# Shaping a nanobody against a small secreted protein from Abyssicoccus albus

A phenylalanine on one of its helices is the landmark of the site considered here, on a putative small secreted protein from Abyssicoccus albus. The site also takes in leucine-rich helical surface and a tyrosine-rich strand region.

Target sequence: MNKKWIIIGSTVLASLLLTRSVATFIDQEQNELHAFKALKKVKAEFSEYTDAYIIYKTEKESHLGVTQKIYTGEISTDSKRYLFKVNATTLEIISITEQ

Starting nanobody (VHH): QVQLVESGGGLVQAGGSLRLSCTASGYTGPADVMAWYRQAPGKERELVAAINPDGGTYYADSVKGRFTISRDNTKNTVSLQMDSLKPEDTAVYYCNAIFITRGRRMIGEFWGQGTQVTVSS

The predicted pose of the binder on its target:
């Protein structure tokens, strides 16, 4: 069977069984999966949303003298747009701010 | 701005058929994954069927052999042919699309507003 599926974190979509690949390919997929887990945590704070995205490249942000890696993204409801930040190491939500 | 527009829901007798359609607009490339979910009153939203860009499909066990998912990448349209419908298939059906843009390093997920399917005895 030559079907391929994109594995998107904890989603119940049919699994894409990515065969073990070269290190660079595996690293890229792990980054995408980790970011998707962060997005899922943010989505859980909303009863309904129309769209959501996350930038899977982390940024560094200093807060009170502590530097941490973060994910940023946006989630939208019918009438409002929210910018979020998530700690990329702990997956704790740092902020969700209405735009 | 990506928008998903569903159509094709309605009231149908048990044993009947319906075809759902969903078109994604506001994006120039095809979605990476398109899917149908459903949610019955008092239940959690569940995945019904999914299709990836190369045509590979997934079906929930409860709909295998009765439902067929297909996509048209040139129109960014996903369809769900629902045959041999049962009262248990009654739900709001939601279109879902996931886009992965490697250049912007972004994963986006979008939902339609939902379309009601009611299967009567």

All structures and binding outcomes described here were computed, not measured. Numbering runs sequentially along each chain, without an antibody numbering scheme, which makes that phenylalanine target F36. The starting nanobody could not be placed reliably on the target. Each round made one change to the current lead, the best design up to that point.

## CDR3 and CDR2 at the outset

In round 1, there was reason to expect that E109V would weaken binding. This CDR3 change traded an acid for a small, branched hydrocarbon. Neither version had a dependable placement, so contacts could not explain the result, and the starting design stayed.

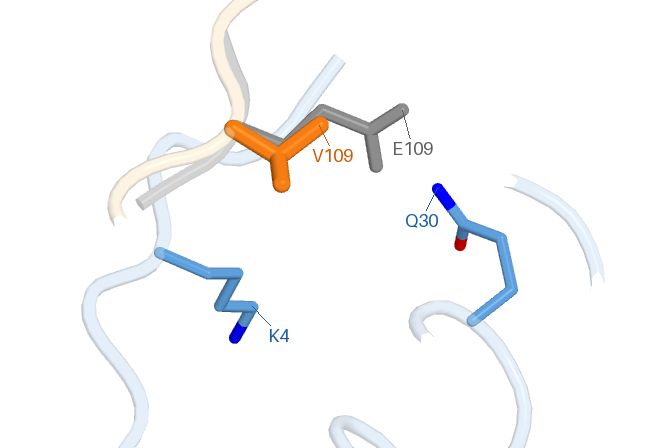
E109V near target K4 and Q30, with the old side chain in gray, the new one in orange and target residues in blue. These views use one predicted model apiece and draw its polar contacts as dashes; the discussion ignores those that don't recur across predictions.

Round 2 evaluated G56K in CDR2, and the predicted effect on binding was favorable. The nanobody now settled into a credible position, with its new lysine grazing target T19. So light a touch hardly explained the gain, though replacing a flexible glycine may also have steadied the loop. This variant became the current lead.

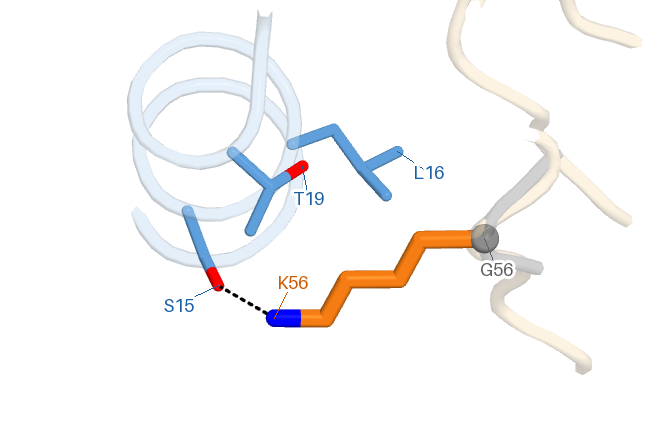
G56K beside target S15, L16 and T19.

With A50G in place in round 3, the target was predicted to be engaged worse than by the current lead. The CDR2 alanine had brushed target L13 and L16, whereas the glycine variant had no reliable placement. Even a methyl group may have been useful against those leucines, or glycine may have loosened the backbone. Alanine was kept.

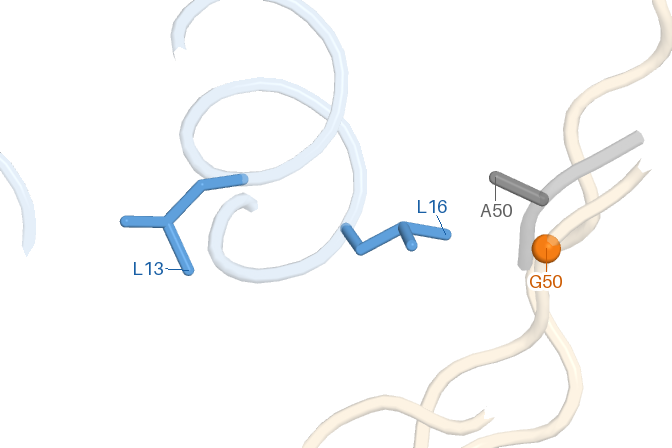
A50G with target L13 and L16.

## CDR3 along the target's strand and helices

As a result of F110L in round 4, predicted affinity was lost. The binder's phenylalanine had rested against D51 on the target strand, and with leucine the binding mode became uncertain. A broad, flat ring probably covered this surface better than a smaller branched chain. The change was dropped.

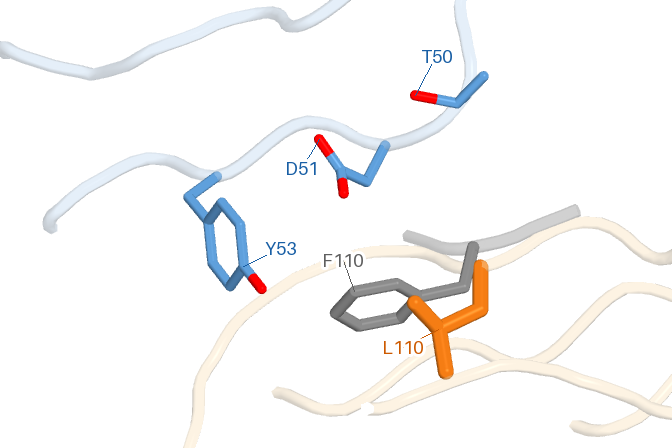
F110L near target T50, D51 and Y53.

The binder bearing E109P, in round 5, was modelled as binding far less tightly than the current lead. The glutamate had formed a salt bridge with target K43 and a hydrogen bond to Y49, lying against both, while its backbone hydrogen-bonded to that of target A52. Proline has neither a charge nor a backbone NH, so it plausibly disrupted both kinds of interaction. No convincing complex emerged, and glutamate stayed.

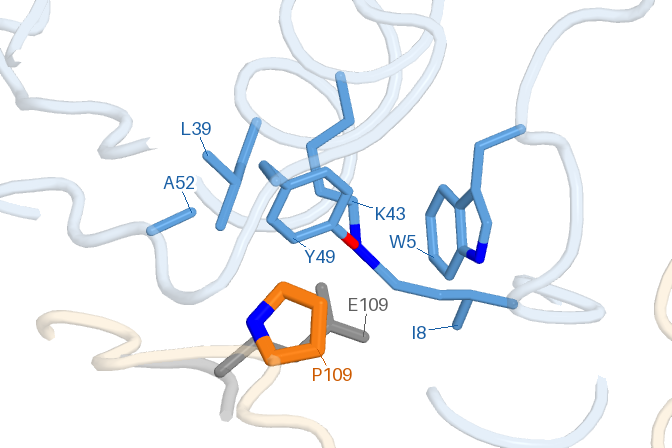
E109P with target K43, Y49 and A52.

For R102L in round 6, the prediction was impaired binding. The CDR3 arginine had sat near target R20, an apparently awkward meeting of positive charges. Yet leucine removed that pairing only to leave the nanobody without a clear placement. The contacts did not explain this, and arginine was retained.

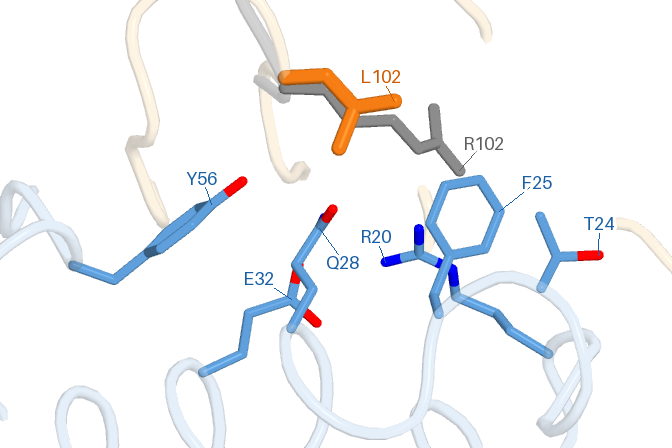
R102L near target R20, Q28 and E32.

Round 7 gave reason to expect that I98L would make binding weaker. The binder's isoleucine had nestled against target F36, while the leucine variant could not be positioned with certainty. The two side chains are isomers of similar hydrophobicity, which suggested that shape mattered at this spot. The current lead was unchanged.

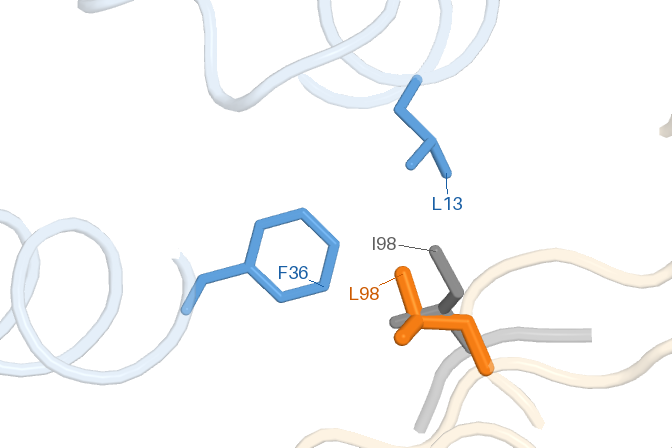
I98L with target L13 and F36.

R102G was evaluated in round 8, and the computed call was strongly unfavorable. Again the like-charge pairing with target R20 was removed, and again no trustworthy placement remained. Taken with the leucine result, this suggested that arginine supplied something worth more than any repulsion, with glycine's flexibility perhaps adding to the cost. Arginine stayed.

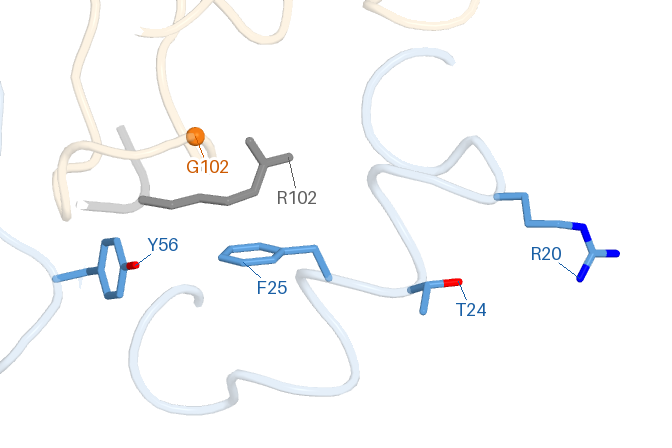
R102G near target R20, T24 and F25.

With E109Q in place in round 9, predicted engagement was far worse than with the current lead. Glutamine has nearly the shape of glutamate and could in principle hydrogen-bond to target Y49, but it cannot form a salt bridge with K43. The variant had no settled binding mode, which pointed to the negative charge as important. It was discarded.

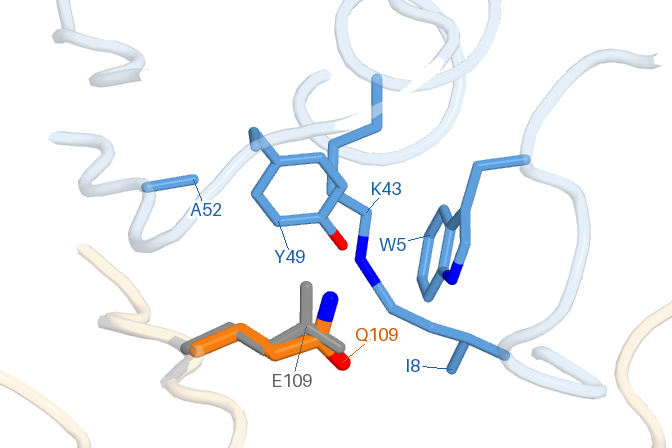
E109Q with target K43, Y49 and A52.

## CDR2 behind the contact surface

Round 10 introduced I51F, and modelled affinity fell. This CDR2 isoleucine had made no consistent contact with the target, yet the phenylalanine variant lost its defined placement. Direct contacts offered no explanation, although a bulky ring might have disturbed the support for the loop. Isoleucine was kept.

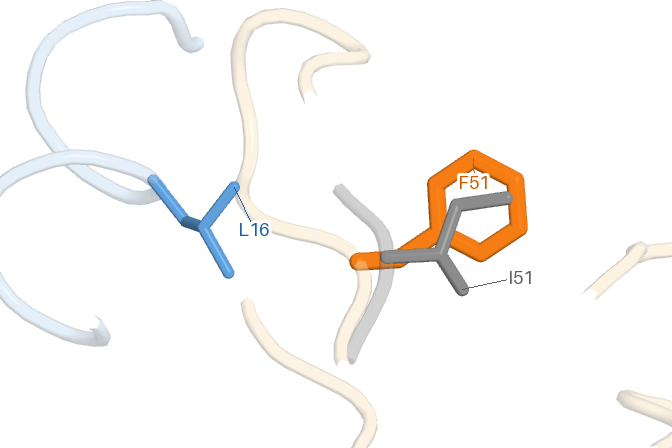
I51F near target L16.

## CDR3 beside target F36, Y49 and Y56

In round 11, the binder bearing I107S was predicted to hold the target far less tightly than the current lead did. The isoleucine had lain against target E32, F36, I54 and Y56, with a backbone hydrogen bond to I54. Small, polar serine probably could not fill this largely hydrophobic space between helix and strand. The complex became ill-defined, and the change was dropped.

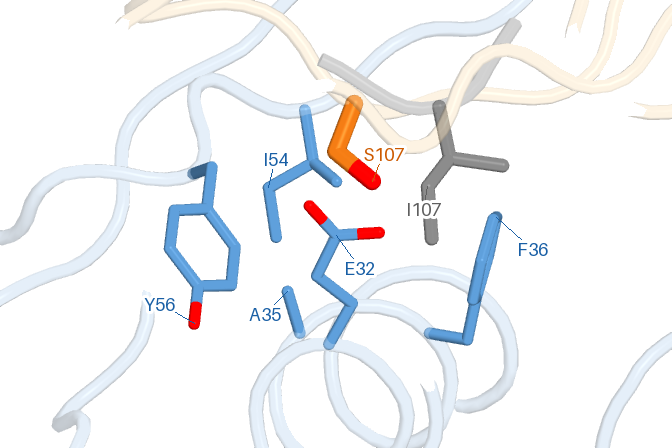
I107S among target E32, F36, I54 and Y56.

The prediction for R105F in round 12 was improved binding. The binder's arginine had leaned on target Y56 and K57 and hydrogen-bonded backbone to backbone with Y56, but it had also brought a positive charge close to K57. Phenylalanine preserved those contacts without the charge, a likely source of the gain. The nanobody also shifted, bringing its M106 against target I55. This variant became the current lead.

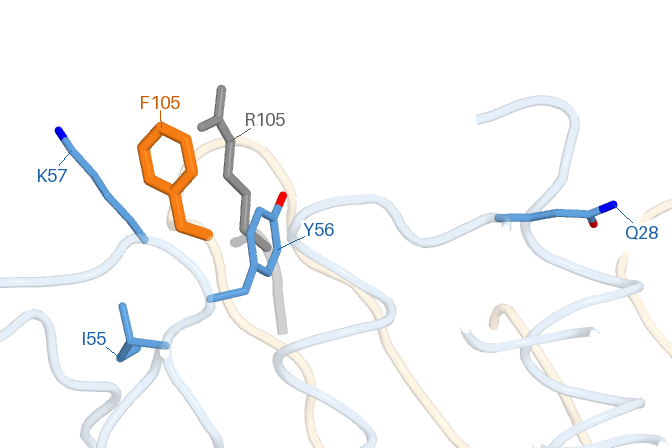
R105F with target I55, Y56 and K57.

In round 13, E109F was expected to make binding much weaker. The glutamate had still been linked to target K43, Y49 and A52, whereas the variant had no reliable placement. An aromatic ring might seem a good neighbor for tyrosine, but it could replace neither the salt bridge nor the side-chain hydrogen bond. Glutamate remained.

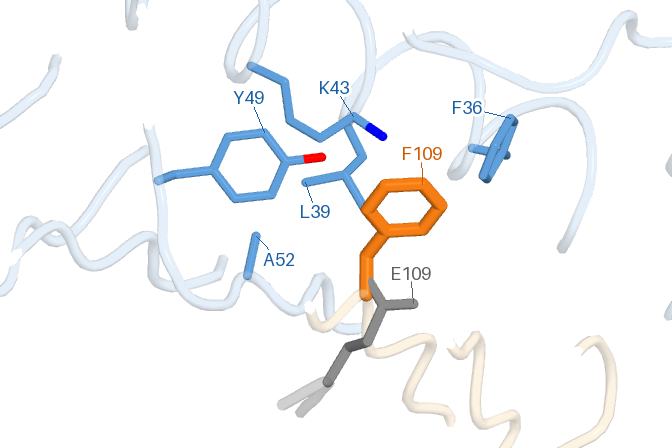
E109F with target K43, Y49 and A52.

Round 14 assessed I98P, and the predicted effect was strongly unfavorable. The binder's contact with target F36 gave way to an uncertain binding mode. Proline probably lacked the shape needed here, as leucine had, and may also have distorted the backbone at the base of CDR3. Isoleucine stayed.

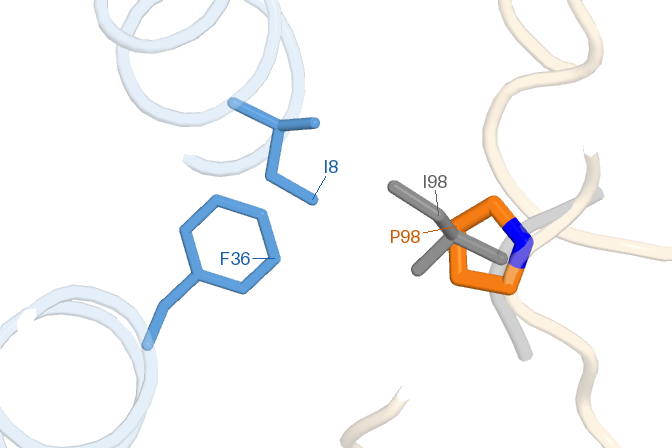
I98P near target I8 and F36.

With E109R in round 15, the target was modelled as far more poorly engaged than by the current lead. The change put a positive charge where glutamate had paired with target K43 and bonded to Y49, and no credible complex formed. Repulsion may have contributed, but the neutral replacements had also lost ground, so the missing acid was the simpler explanation. The change was set aside.

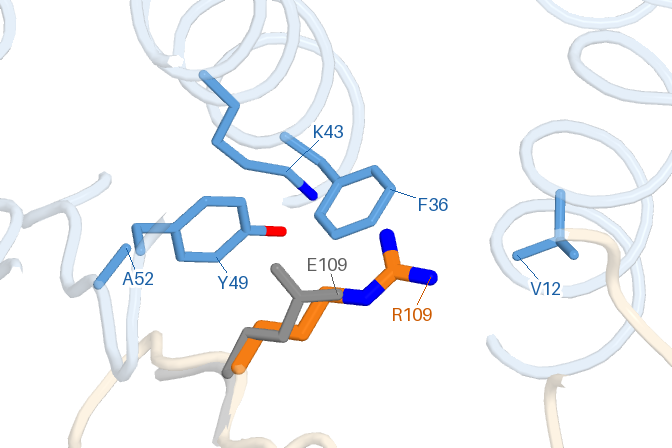
E109R with target K43, Y49 and A52.

As a result of I107D in round 16, much predicted affinity was lost. Aspartate replaced the hydrocarbon that had met target E32, F36, I54 and Y56, and the placement became unreliable. It probably fell short in hydrophobic bulk, as serine had, while also bringing a negative charge toward E32. The current lead stood.

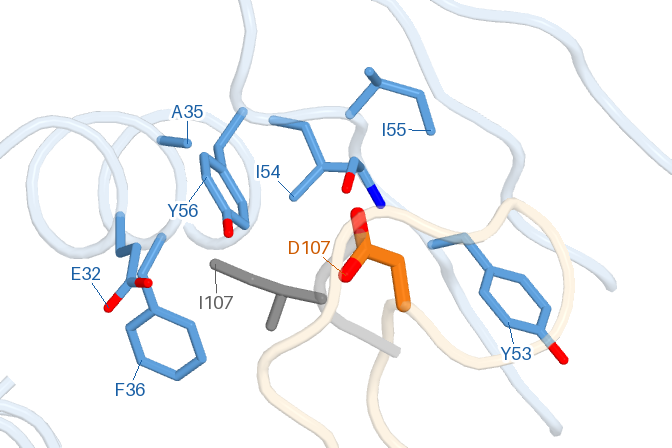
I107D among target E32, F36, I54 and Y56.

## The middle of CDR3 and its strand-facing side

The binder bearing T101D, in round 17, was predicted to bind far more tightly than the current lead. Threonine had made no lasting target contact, and aspartate only skimmed target Y56, so contacts did not account for a gain this large. The acid may have stabilized the loop or offset the nearby binder arginines. It was carried forward.

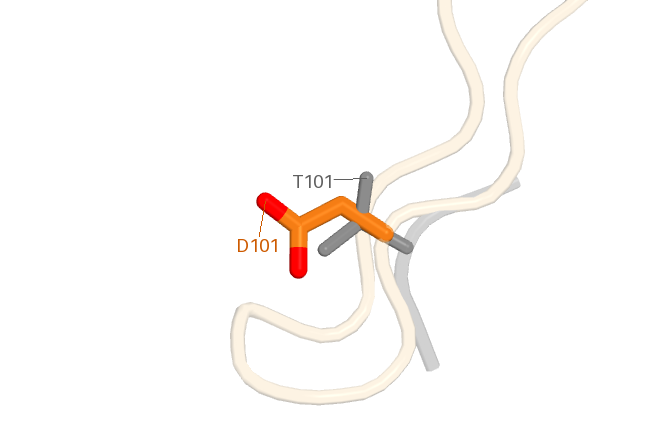
T101D, with no target residue close enough to be drawn.

For G108A in round 18, the computed outcome was improved binding. Glycine and alanine alike made only glancing contact with target A52 and Y53. The position lies between binder I107 and E109, both of which hydrogen-bonded to the target strand through their backbones, so alanine may have helped by stiffening that stretch. This variant became the current lead.

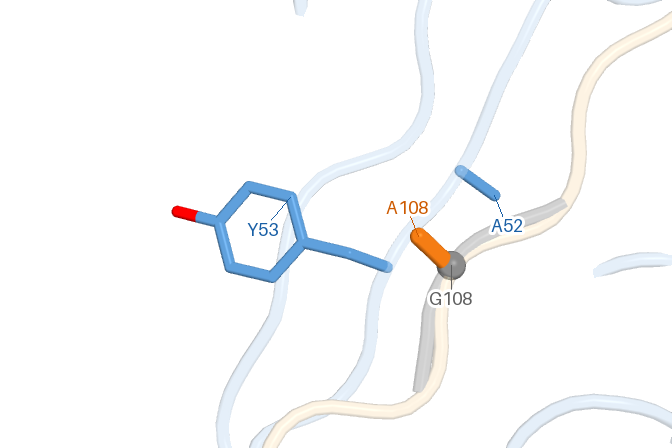
G108A beside target A52 and Y53.

Round 19 gave reason to expect that I107T would weaken binding greatly. Threonine kept the contact with target F36 and the backbone bond to I54, but lost isoleucine's contacts with E32 and Y56. The nanobody shifted, and its N52 no longer rested on target L16. Similar branching was apparently not enough without isoleucine's full hydrophobic bulk, and the change was not kept.

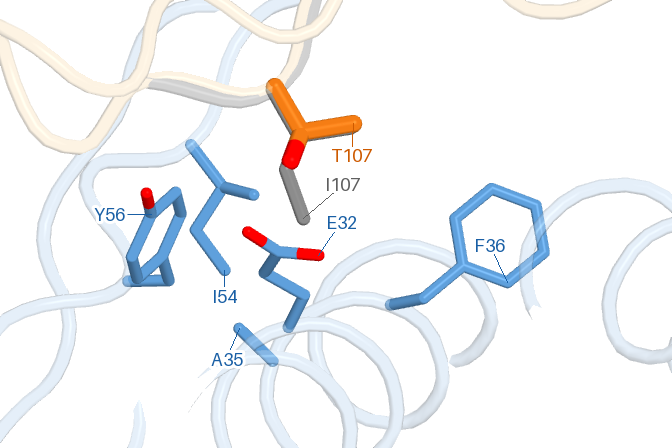
I107T among target E32, F36, I54 and Y56.

## The interface as a whole

The best design came from round 18 and carried G56K, T101D, R105F and G108A. It had a confidently modelled interface and was predicted to bind far better than the starting nanobody.

Final nanobody: QVQLVESGGGLVQAGGSLRLSCTASGYTGPADVMAWYRQAPGKERELVAAINPDGKTYYADSVKGRFTISRDNTKNTVSLQMDSLKPEDTAVYYCNAIFIDRGRFMIAEFWGQGTQVTVSS

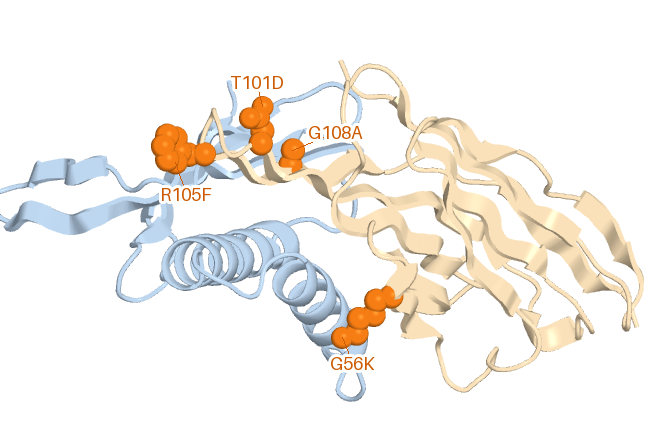
The final complex, with the target in pale blue, the binder in pale orange and side chains that differ from the start as orange spheres.

The predictions favored a binder that laid its backbone along the target's strand region, with binder F105, I107, E109 and framework W111 hydrogen-bonding to target Y56, I54, A52 and T50, respectively. Along this stretch, they favored glutamate at 109 for target K43 and Y49, isoleucine at 107 and 98 against target F36, and phenylalanine at 105 and 110.

On the helical side, binder V33, N52, K56, Y58 and I100 covered the patch around target V12, L16, L17 and T19, while binder D32 paired with target R20. Of these positions only 56 was varied, with lysine preferred to glycine. Binder R102 formed a salt bridge with target E32 in the final model, which may explain its value despite the neighboring R20. Aspartate at 101 and alanine at 108 were favored with little direct contact.

The predictions argued against removing the acid at 109, putting small polar residues at 107, reshaping 98, replacing the arginine at 102 with leucine or glycine, or facing target K57 with a positive charge at 105. They also disfavored leucine at 110, phenylalanine at 51, proline at 98 or 109, and glycine at any position where it was compared.